# Fitting a nanobody to an acidic helical surface

A phenylalanine sits among glutamates on the helical surface of an HTH-like domain-containing protein from Bacillota, placing oily and negatively charged side chains close together. This surface is our target, and the binder is a nanobody.

Target sequence: MAEYELGMALREAYNNAKRNEIAMSVHLFGIEHGEEILANHYNIQEIARISGIGQSYGVEVSKGVKLSRFVELKKNQL

Starting nanobody: DVQLVESGGGLVQPGGSLRLSCAASESISRFFLMAWYRQGPGEQRELVAVILRSGSTNYADSVKGRFTISRDNAKNMVYLLMSNLRPEDTAVYYCNRGSLRPWGQGTQVTVSS

Predicted structure:
């Protein structure tokens, strides 16, 4: 279930981003949800597939997820 | 981190209704999603309902057509309207932004005849 909802939220993060900030928005998504994704062993490529934003963005989500172990978003950035 | 306080739980008969509330300490309009989870006795916490930043919603199959998630961005509130409650809906209910932390204390919903 949560992969589907995460995929839908990822699609919104992509679609609502300014054109020059798309990758950053996807990275922010991965950082925000990375602990949830890792703890539940969710499939990042499946989340990307569900989102429909392009298979290559699974890599960008993965970068955000990896960063989530070391960083967190500022309270006012999301 | 955002502080989340759940309320509105209680004891209700089967077929009854409750409205749960989740008060957030910060603006919820910027989160990618807000969600309700529940954890029944001896069970793992499970996702019940999600509302996305756009207002789009999704539900676990077990609650579709009976539960409605909504939010009020101006008040920093998320709601879960529960109708036609069943004993299987008995659980502690938590709201969360789709991250492992923080979890509130939750609010107990008990459905018994």
């Amino acid at each position: 279930m949560a992969e589907y909802e995460l995929g839908m939220a990822l699609r919104e993060a992509y679609n609502n981003a300014k054109r020059n900030e798309i990758a950053m928005s996807v990275h922010l998504f991965g950082i925000e949800h990375g602990e949830e994704i890792l703890a539940n062993h969710y499939n990042i490529q499946e989340i990307a597939r569900i989102s429909g934003i392009g298979q290559s963005y699974g890599v960008e989500v993965s970068k955000g997820v990896k960063l989530s172990r070391f960083v967190e978003l500022k309270k006012n950035q999301l | 981190d955002v502080q989340l306080v759940e309320s509105g739980g209680g004891l209700v008969q089967p077929g009854g209704s409750l409205r749960l509330s989740c008060a957030a300490s910060e603006s919820i309009s910027r989160f990618f999603l807000m969600a309700w989870y529940r954890q029944g006795p001896g069970e793992q916490r499970e996702l019940v309902a999600v509302i996305l930043r756009s207002g789009s919603t999704n539900y676990a199959d077990s609650v579709k057509g009976r539960f409605t998630i909504s939010r009020d961005n101006a008040k920093n509130m998320v709601y879960l309207l529960m109708s036609n409650l069943r004993p299987e809906d008995t659980a502690v209910y938590y709201c969360n932004r789709g991250s492992l932390r923080p979890w509130g204390q939750g609010t107990q919903v008990t459905v018994s005849s």

Residues are numbered sequentially along each chain, not by an antibody scheme. Every structure and binding effect described here is computed rather than measured. Each design adds mutations to the baseline, meaning the best design so far, and all mutations are in the binder, within its loops CDR1, CDR2 and CDR3.

## The central patch and its acidic flanks

The first design combines F32L, S99H and R101S. Binder F32 lies against target A13, L28, F29, E32 and L78, binder S99 grazes target E32 and E36, and binder R101 forms salt bridges with target E35 and E72. The combination is predicted to impair binding. The nanobody shifts, bringing its L32 against target A9, E12 and A13 and its H99 against target A2, while the salt bridges from position 101 disappear. Both a poorer fit in the central patch and the lost charge pairing may contribute.

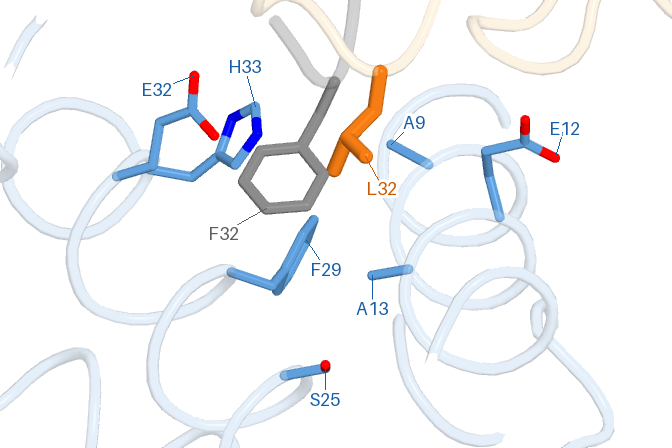
F32L near target A9, E12, A13 and F29, with the old side chain in gray, the new one in orange and target residues in blue. These views use one predicted model apiece and draw its polar contacts as dashes; some don't hold up in repeat predictions, and the text doesn't count them.

Next come V50Y, L100R and R101K. Binder V50 touches target E5, binder L100 rests on target E35, E36 and A39, and binder R101 pairs with target E35 and E72. Predicted binding is greatly reduced. No reliable pose emerges, so there are no new contacts to inspect. Adding positive charge beside glutamates is evidently not enough in this combination.

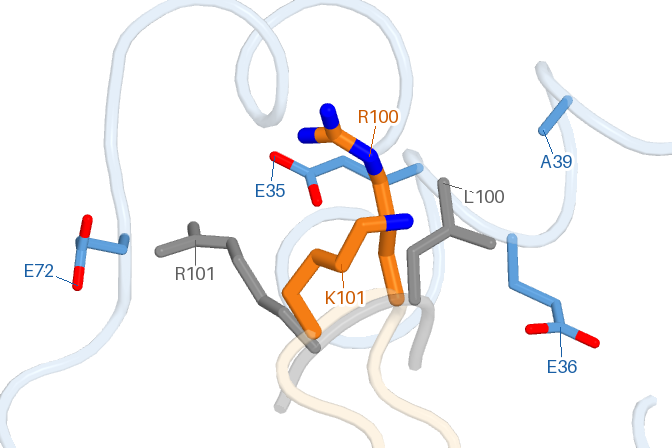
L100R and R101K, overlaid on the baseline pose, near target E35, E36, A39 and E72.

F32H, L52H and G98Q alter all three loops. Binder F32 occupies the central patch, binder L52 covers target M8, A9 and E12, and the backbone of binder G98 hydrogen-bonds to target H33. The design comes out far behind in the prediction, with no dependable placement. Polar histidines may be poor substitutes at hydrophobic contacts, and replacing glycine may also restrict CDR3.

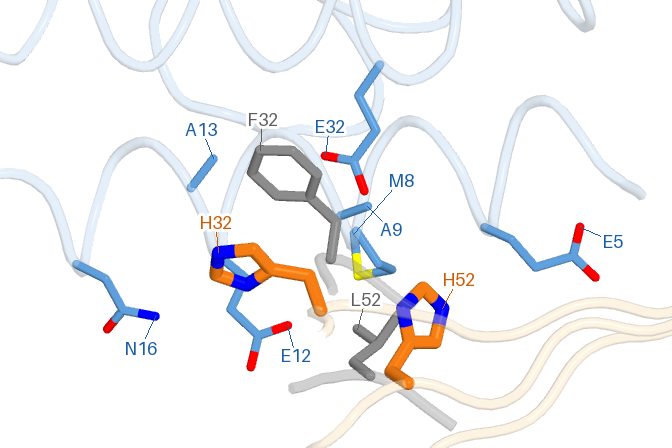
F32H and L52H with target M8, A9, E12, A13 and E32.

F32A and L100R replace the ring against target L28 and F29 and the leucine against target E35, E36 and A39. The pair is expected to reduce affinity sharply, and the binding geometry becomes uncertain. Alanine would leave most of the ring's space empty, although its effect cannot be separated from the arginine's.

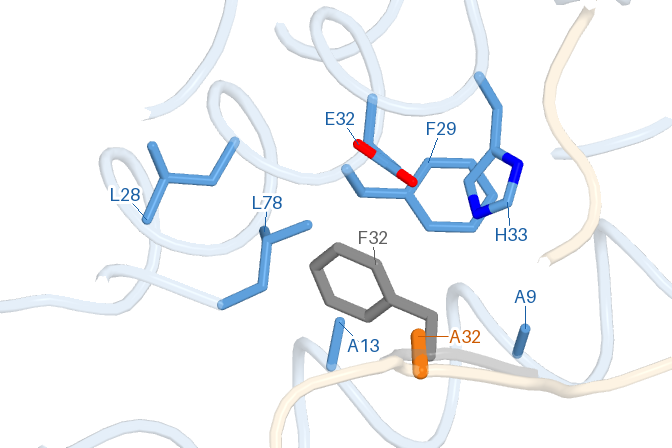
F32A, superimposed on the baseline pose, among target A13, L28, F29 and E32.

L100S and R101Q change neighboring CDR3 residues, the leucine that reaches target A39 and the arginine that pairs with target E35 and E72. Predicted binding is reduced. Binder S100 retains contact only with target E35, and binder Q101 finds no lasting partner. Less packing and the loss of salt bridges are both plausible costs.

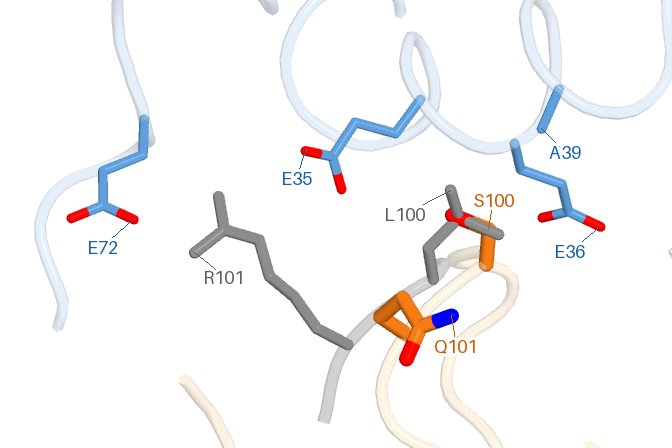
L100S and R101Q beside target E35, E36, A39 and E72.

F32Y adds a hydroxyl to the ring in the central patch, while S99A removes one from a residue that only brushes target E32 and E36. Together they are predicted to impair binding severely. The nanobody cannot be placed with confidence. Since the serine makes so little contact, the tyrosine is the likelier cause: burying a hydroxyl without a hydrogen-bond partner is costly.

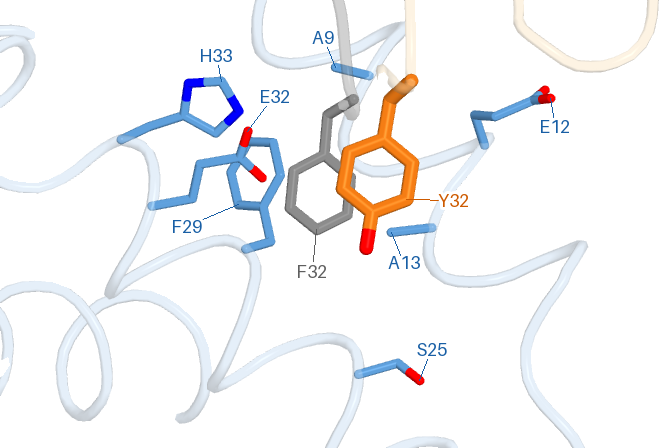
F32Y with target A13, S25, F29, E32 and H33.

Another design pairs L52Y, at the contact with target M8, A9 and E12, with R101S, at the salt bridges to target E35 and E72. It falls far behind the baseline in the prediction and yields no trustworthy pose. Tyrosine may fit poorly against this helix, compounding the loss of the arginine's charge.

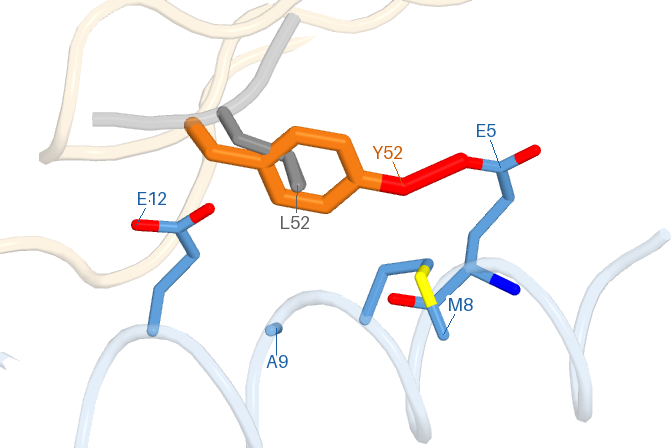
L52Y beside target E5, M8, A9 and E12.

## The loops around the rim

S56Y, R97N and S99K are tested together. Binder S56 lightly touches target E12, binder R97 forms a salt bridge with target E32, and binder S99 skims target E32 and E36. Predicted binding is essentially unchanged, so the starting nanobody remains the baseline. Binder N97 gives up the salt bridge, but binder K99 takes it over and adds a backbone hydrogen bond with target E36. Binder Y56 meets target M8. Moving the positive charge along CDR3 may amount to an even trade.

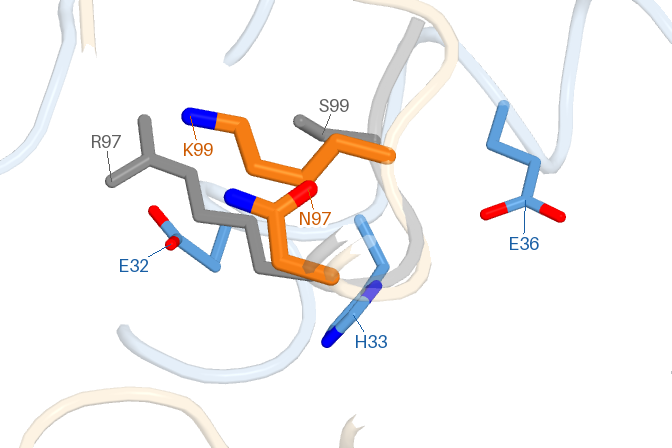
S99K and R97N with target E32, H33 and E36.

S29Q, S54Y and S99Y each replace a serine. Binder S29 has no steady partner, binder S54 hydrogen-bonds to target E12 through both backbone and side chain, and binder S99 barely reaches target E32 and E36. This design is predicted to improve binding, and all three mutations enter the baseline.

Binder Y54 keeps the backbone bond and lies against target E12 and N16, while the backbones of binder R53 and G55 also engage that glutamate. Binder Y99 touches target A2 and makes backbone hydrogen bonds with target E36 and N40. Binder Q29 only grazes the target's tail. The gain probably reflects closer seating of CDR2 and CDR3, though no single mutation can be credited.

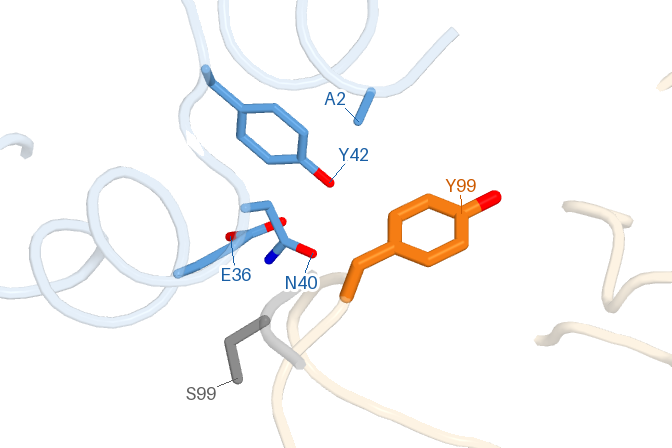
S99Y near target A2, E36, N40 and Y42, with the previous binder overlaid on the new pose.

R30F is made alone, replacing an arginine that in the current baseline forms a salt bridge with target E32. It comes out ahead in the prediction and is carried forward. Binder F30 settles against N76 and L78 in the target's tail, and binder F32 gains a backbone hydrogen bond with target E32, although binder Y99 leaves target A2. An exposed salt bridge competes with water, so covering a leucine with an aromatic ring may be worth more here.

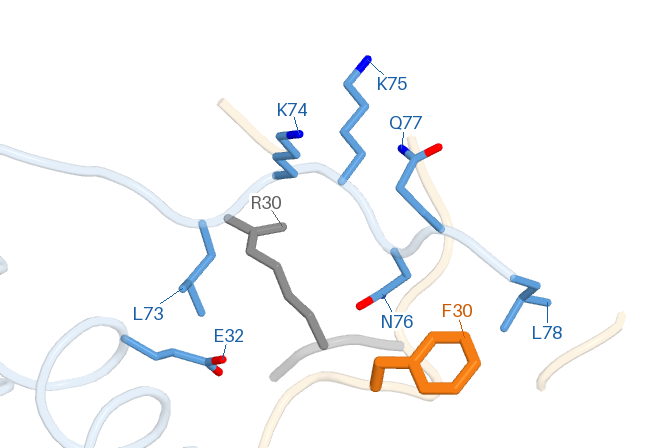
R30F with target E32 and the stretch from L73 to L78.

## Side chains facing the helices

L52I, S56G and R97E change the leucine over target M8, A9 and E12, the serine near target E12, and the arginine paired with target E32. The set is expected to reduce affinity greatly. No convincing complex forms in the model. Binder E97 would face a like charge, and isoleucine's different branching or glycine's flexibility could also unsettle CDR2.

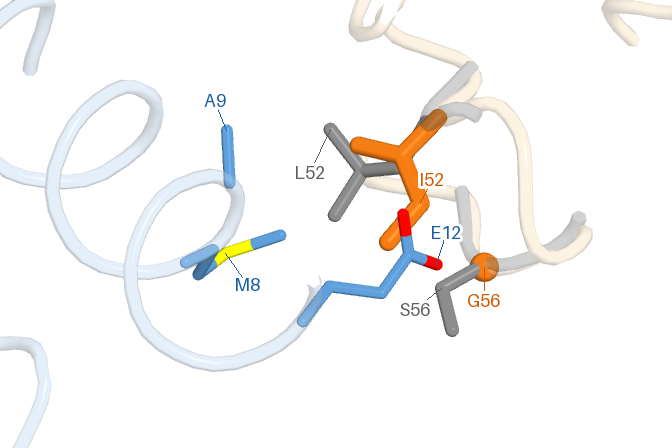
L52I and S56G, placed on the baseline pose, beside target M8, A9 and E12.

L52R and L100A replace two leucines, the first against target M8, A9 and E12 and the second now against target E35 and E36. Predicted binding drops steeply, and the pose is unresolved. Leucine can pack against the carbon portion of a glutamate, so an acidic neighborhood need not call for arginine. Losing such packing in both loops may explain the result.

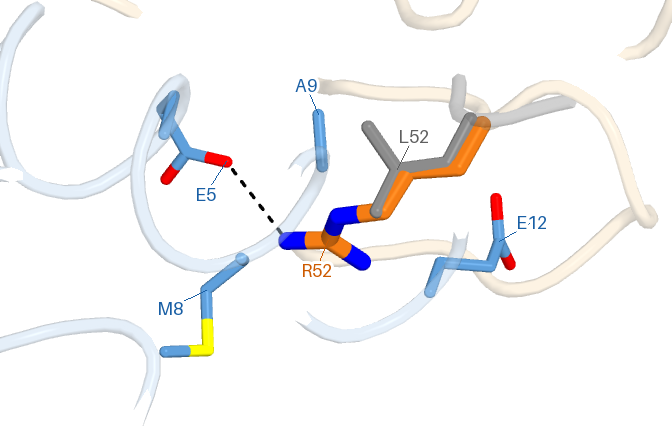
L52R near target E5, M8, A9 and E12.

The next design carries F31R, L52F and R97H. Binder F31 brushes target E32, binder L52 covers target M8, A9 and E12, and binder R97 pairs with target E32. It comes out behind in the prediction. Binder R31 picks up the salt bridge that H97 lacks, and binder F52 keeps the leucine's partners, but target E5 loses its packing with binder V50 and its hydrogen bond with binder N58. Perhaps the larger ring displaces this neighboring part of the nanobody.

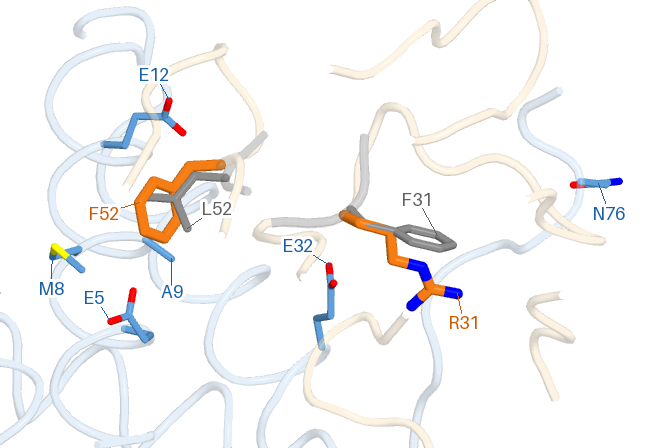
L52F and F31R with target E5, M8, A9, E12 and E32.

F32Y, R53K and L100R follow. Binder F32 now contacts target A13, L28, F29, E32 and H33, the backbone of binder R53 bonds to target E12, and binder L100 leans on target E35 and E36. These mutations are predicted to impair binding heavily, leaving no reliable arrangement to examine. F32Y and L100R have each appeared in other strongly disfavored designs, so the result says little about R53K.

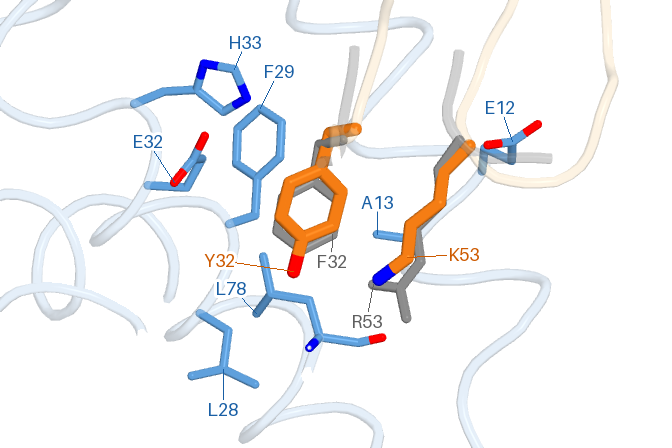
F32Y and R53K among target E12, A13, L28, F29 and H33.

## Hydrogen bonds and charges across the interface

E26D, F32T and Y99V alter, respectively, a salt bridge with target K75, the ring in the central patch, and the residue whose backbone bonds with target E36 and N40. Predicted binding is much reduced. Binder D26 loses steady contact and binder V99 barely meets the target. Binder T32 hydrogen-bonds to target E32 and H33 but no longer covers target A13, L28 and F29, and binder R97 loses its salt bridge. The new polar bonds apparently cannot repay these losses.

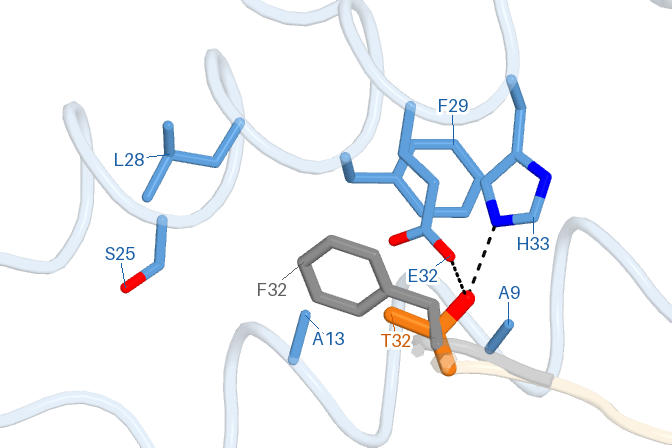
F32T with target A13, L28, F29, E32 and H33.

Y54S and Y99S restore two starting serines, accompanied by L100R. Binder Y54 lies on target E12 and N16, binder Y99 bonds with target E36 and N40, and binder L100 touches target E35 and E36. A large reduction in affinity is expected. Binder S54 hydrogen-bonds to target E12 but lacks the ring's packing, and binder S99 loses the backbone bonds. Binder R100 rests on target E35 and A39 without forming a salt bridge, suggesting that its charge brings little compensation.

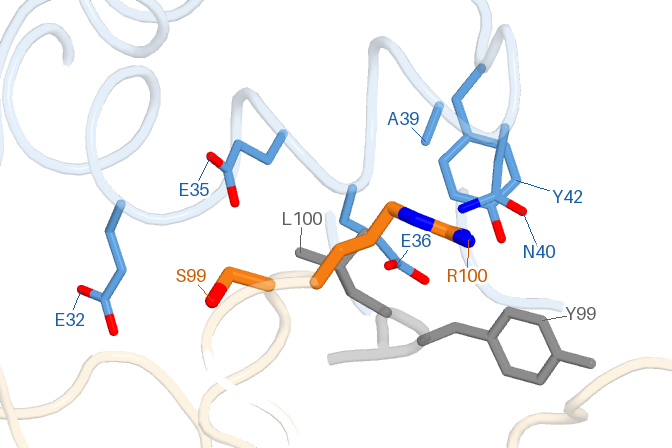
L100R and Y99S near target E35, E36, A39 and N40.

R53K and S56T are conservative CDR2 mutations. Binder R53 bonds to target E12 through its backbone, while binder S56 only grazes that glutamate. Predicted binding is improved, and both mutations are kept. Binder K53 preserves the backbone bond, and binder T56 engages target E12 through both backbone and side chain. Threonine's branching may hold its hydroxyl in a useful orientation, although the lysine's contribution is not tested separately.

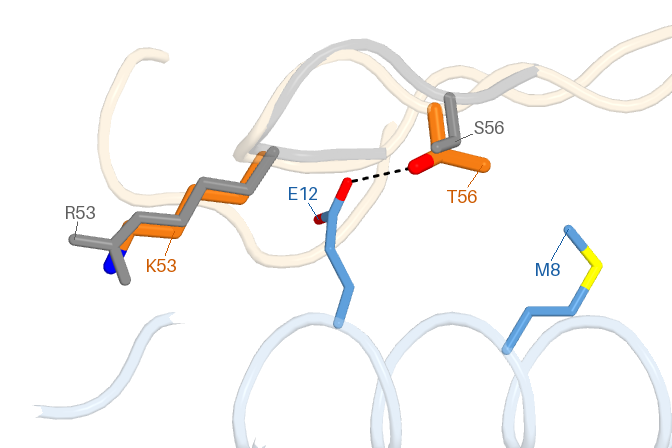
S56T and R53K beside target M8 and E12.

## The whole interface

This last design is the best overall and comes out far ahead of the starting nanobody in the prediction. It carries S29Q, R30F, R53K, S54Y, S56T and S99Y.

Final nanobody: DVQLVESGGGLVQPGGSLRLSCAASESIQFFFLMAWYRQGPGEQRELVAVILKYGTTNYADSVKGRFTISRDNAKNMVYLLMSNLRPEDTAVYYCNRGYLRPWGQGTQVTVSS

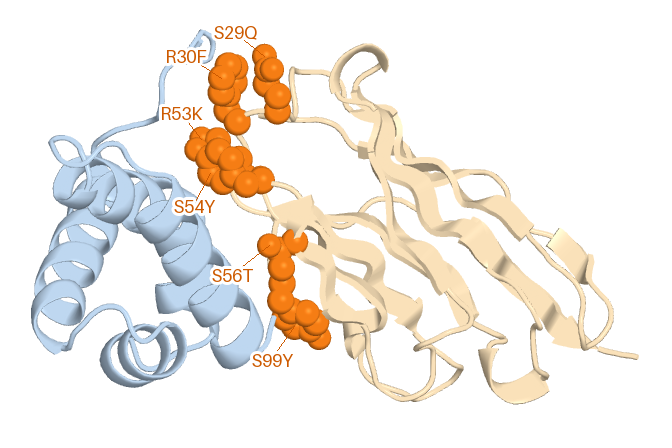
The final complex, with the target in pale blue, the binder in pale orange and side chains that differ from the start as orange spheres.

The predictions favor a binder with well-fitted hydrophobic side chains despite the target's acidity: F32 in the patch around target A13, L28 and F29, L52 over target M8 and A9, and L100 against target E35 and E36. Every design replacing one of these falls behind, though always with other mutations present. Phenylalanine at binder position 30, against target L78, is the one improvement isolated by a single mutation.

Around that packing, the predictions favor binder residues 53 to 56 holding target E12 through their backbones, with tyrosine at 54 and threonine at 56. In CDR3, they favor tyrosine at 99, with backbone bonds to target E36 and N40, and a positive side chain within reach of target E32, supplied here by binder R97. Designs that replace binder R101 also fall behind, although its own role is unresolved. The changes to avoid, on these predictions, are smaller or more polar residues at binder position 32, reshaping the leucines at 52 and 100, and trading their packing for positive charge simply because glutamates are nearby.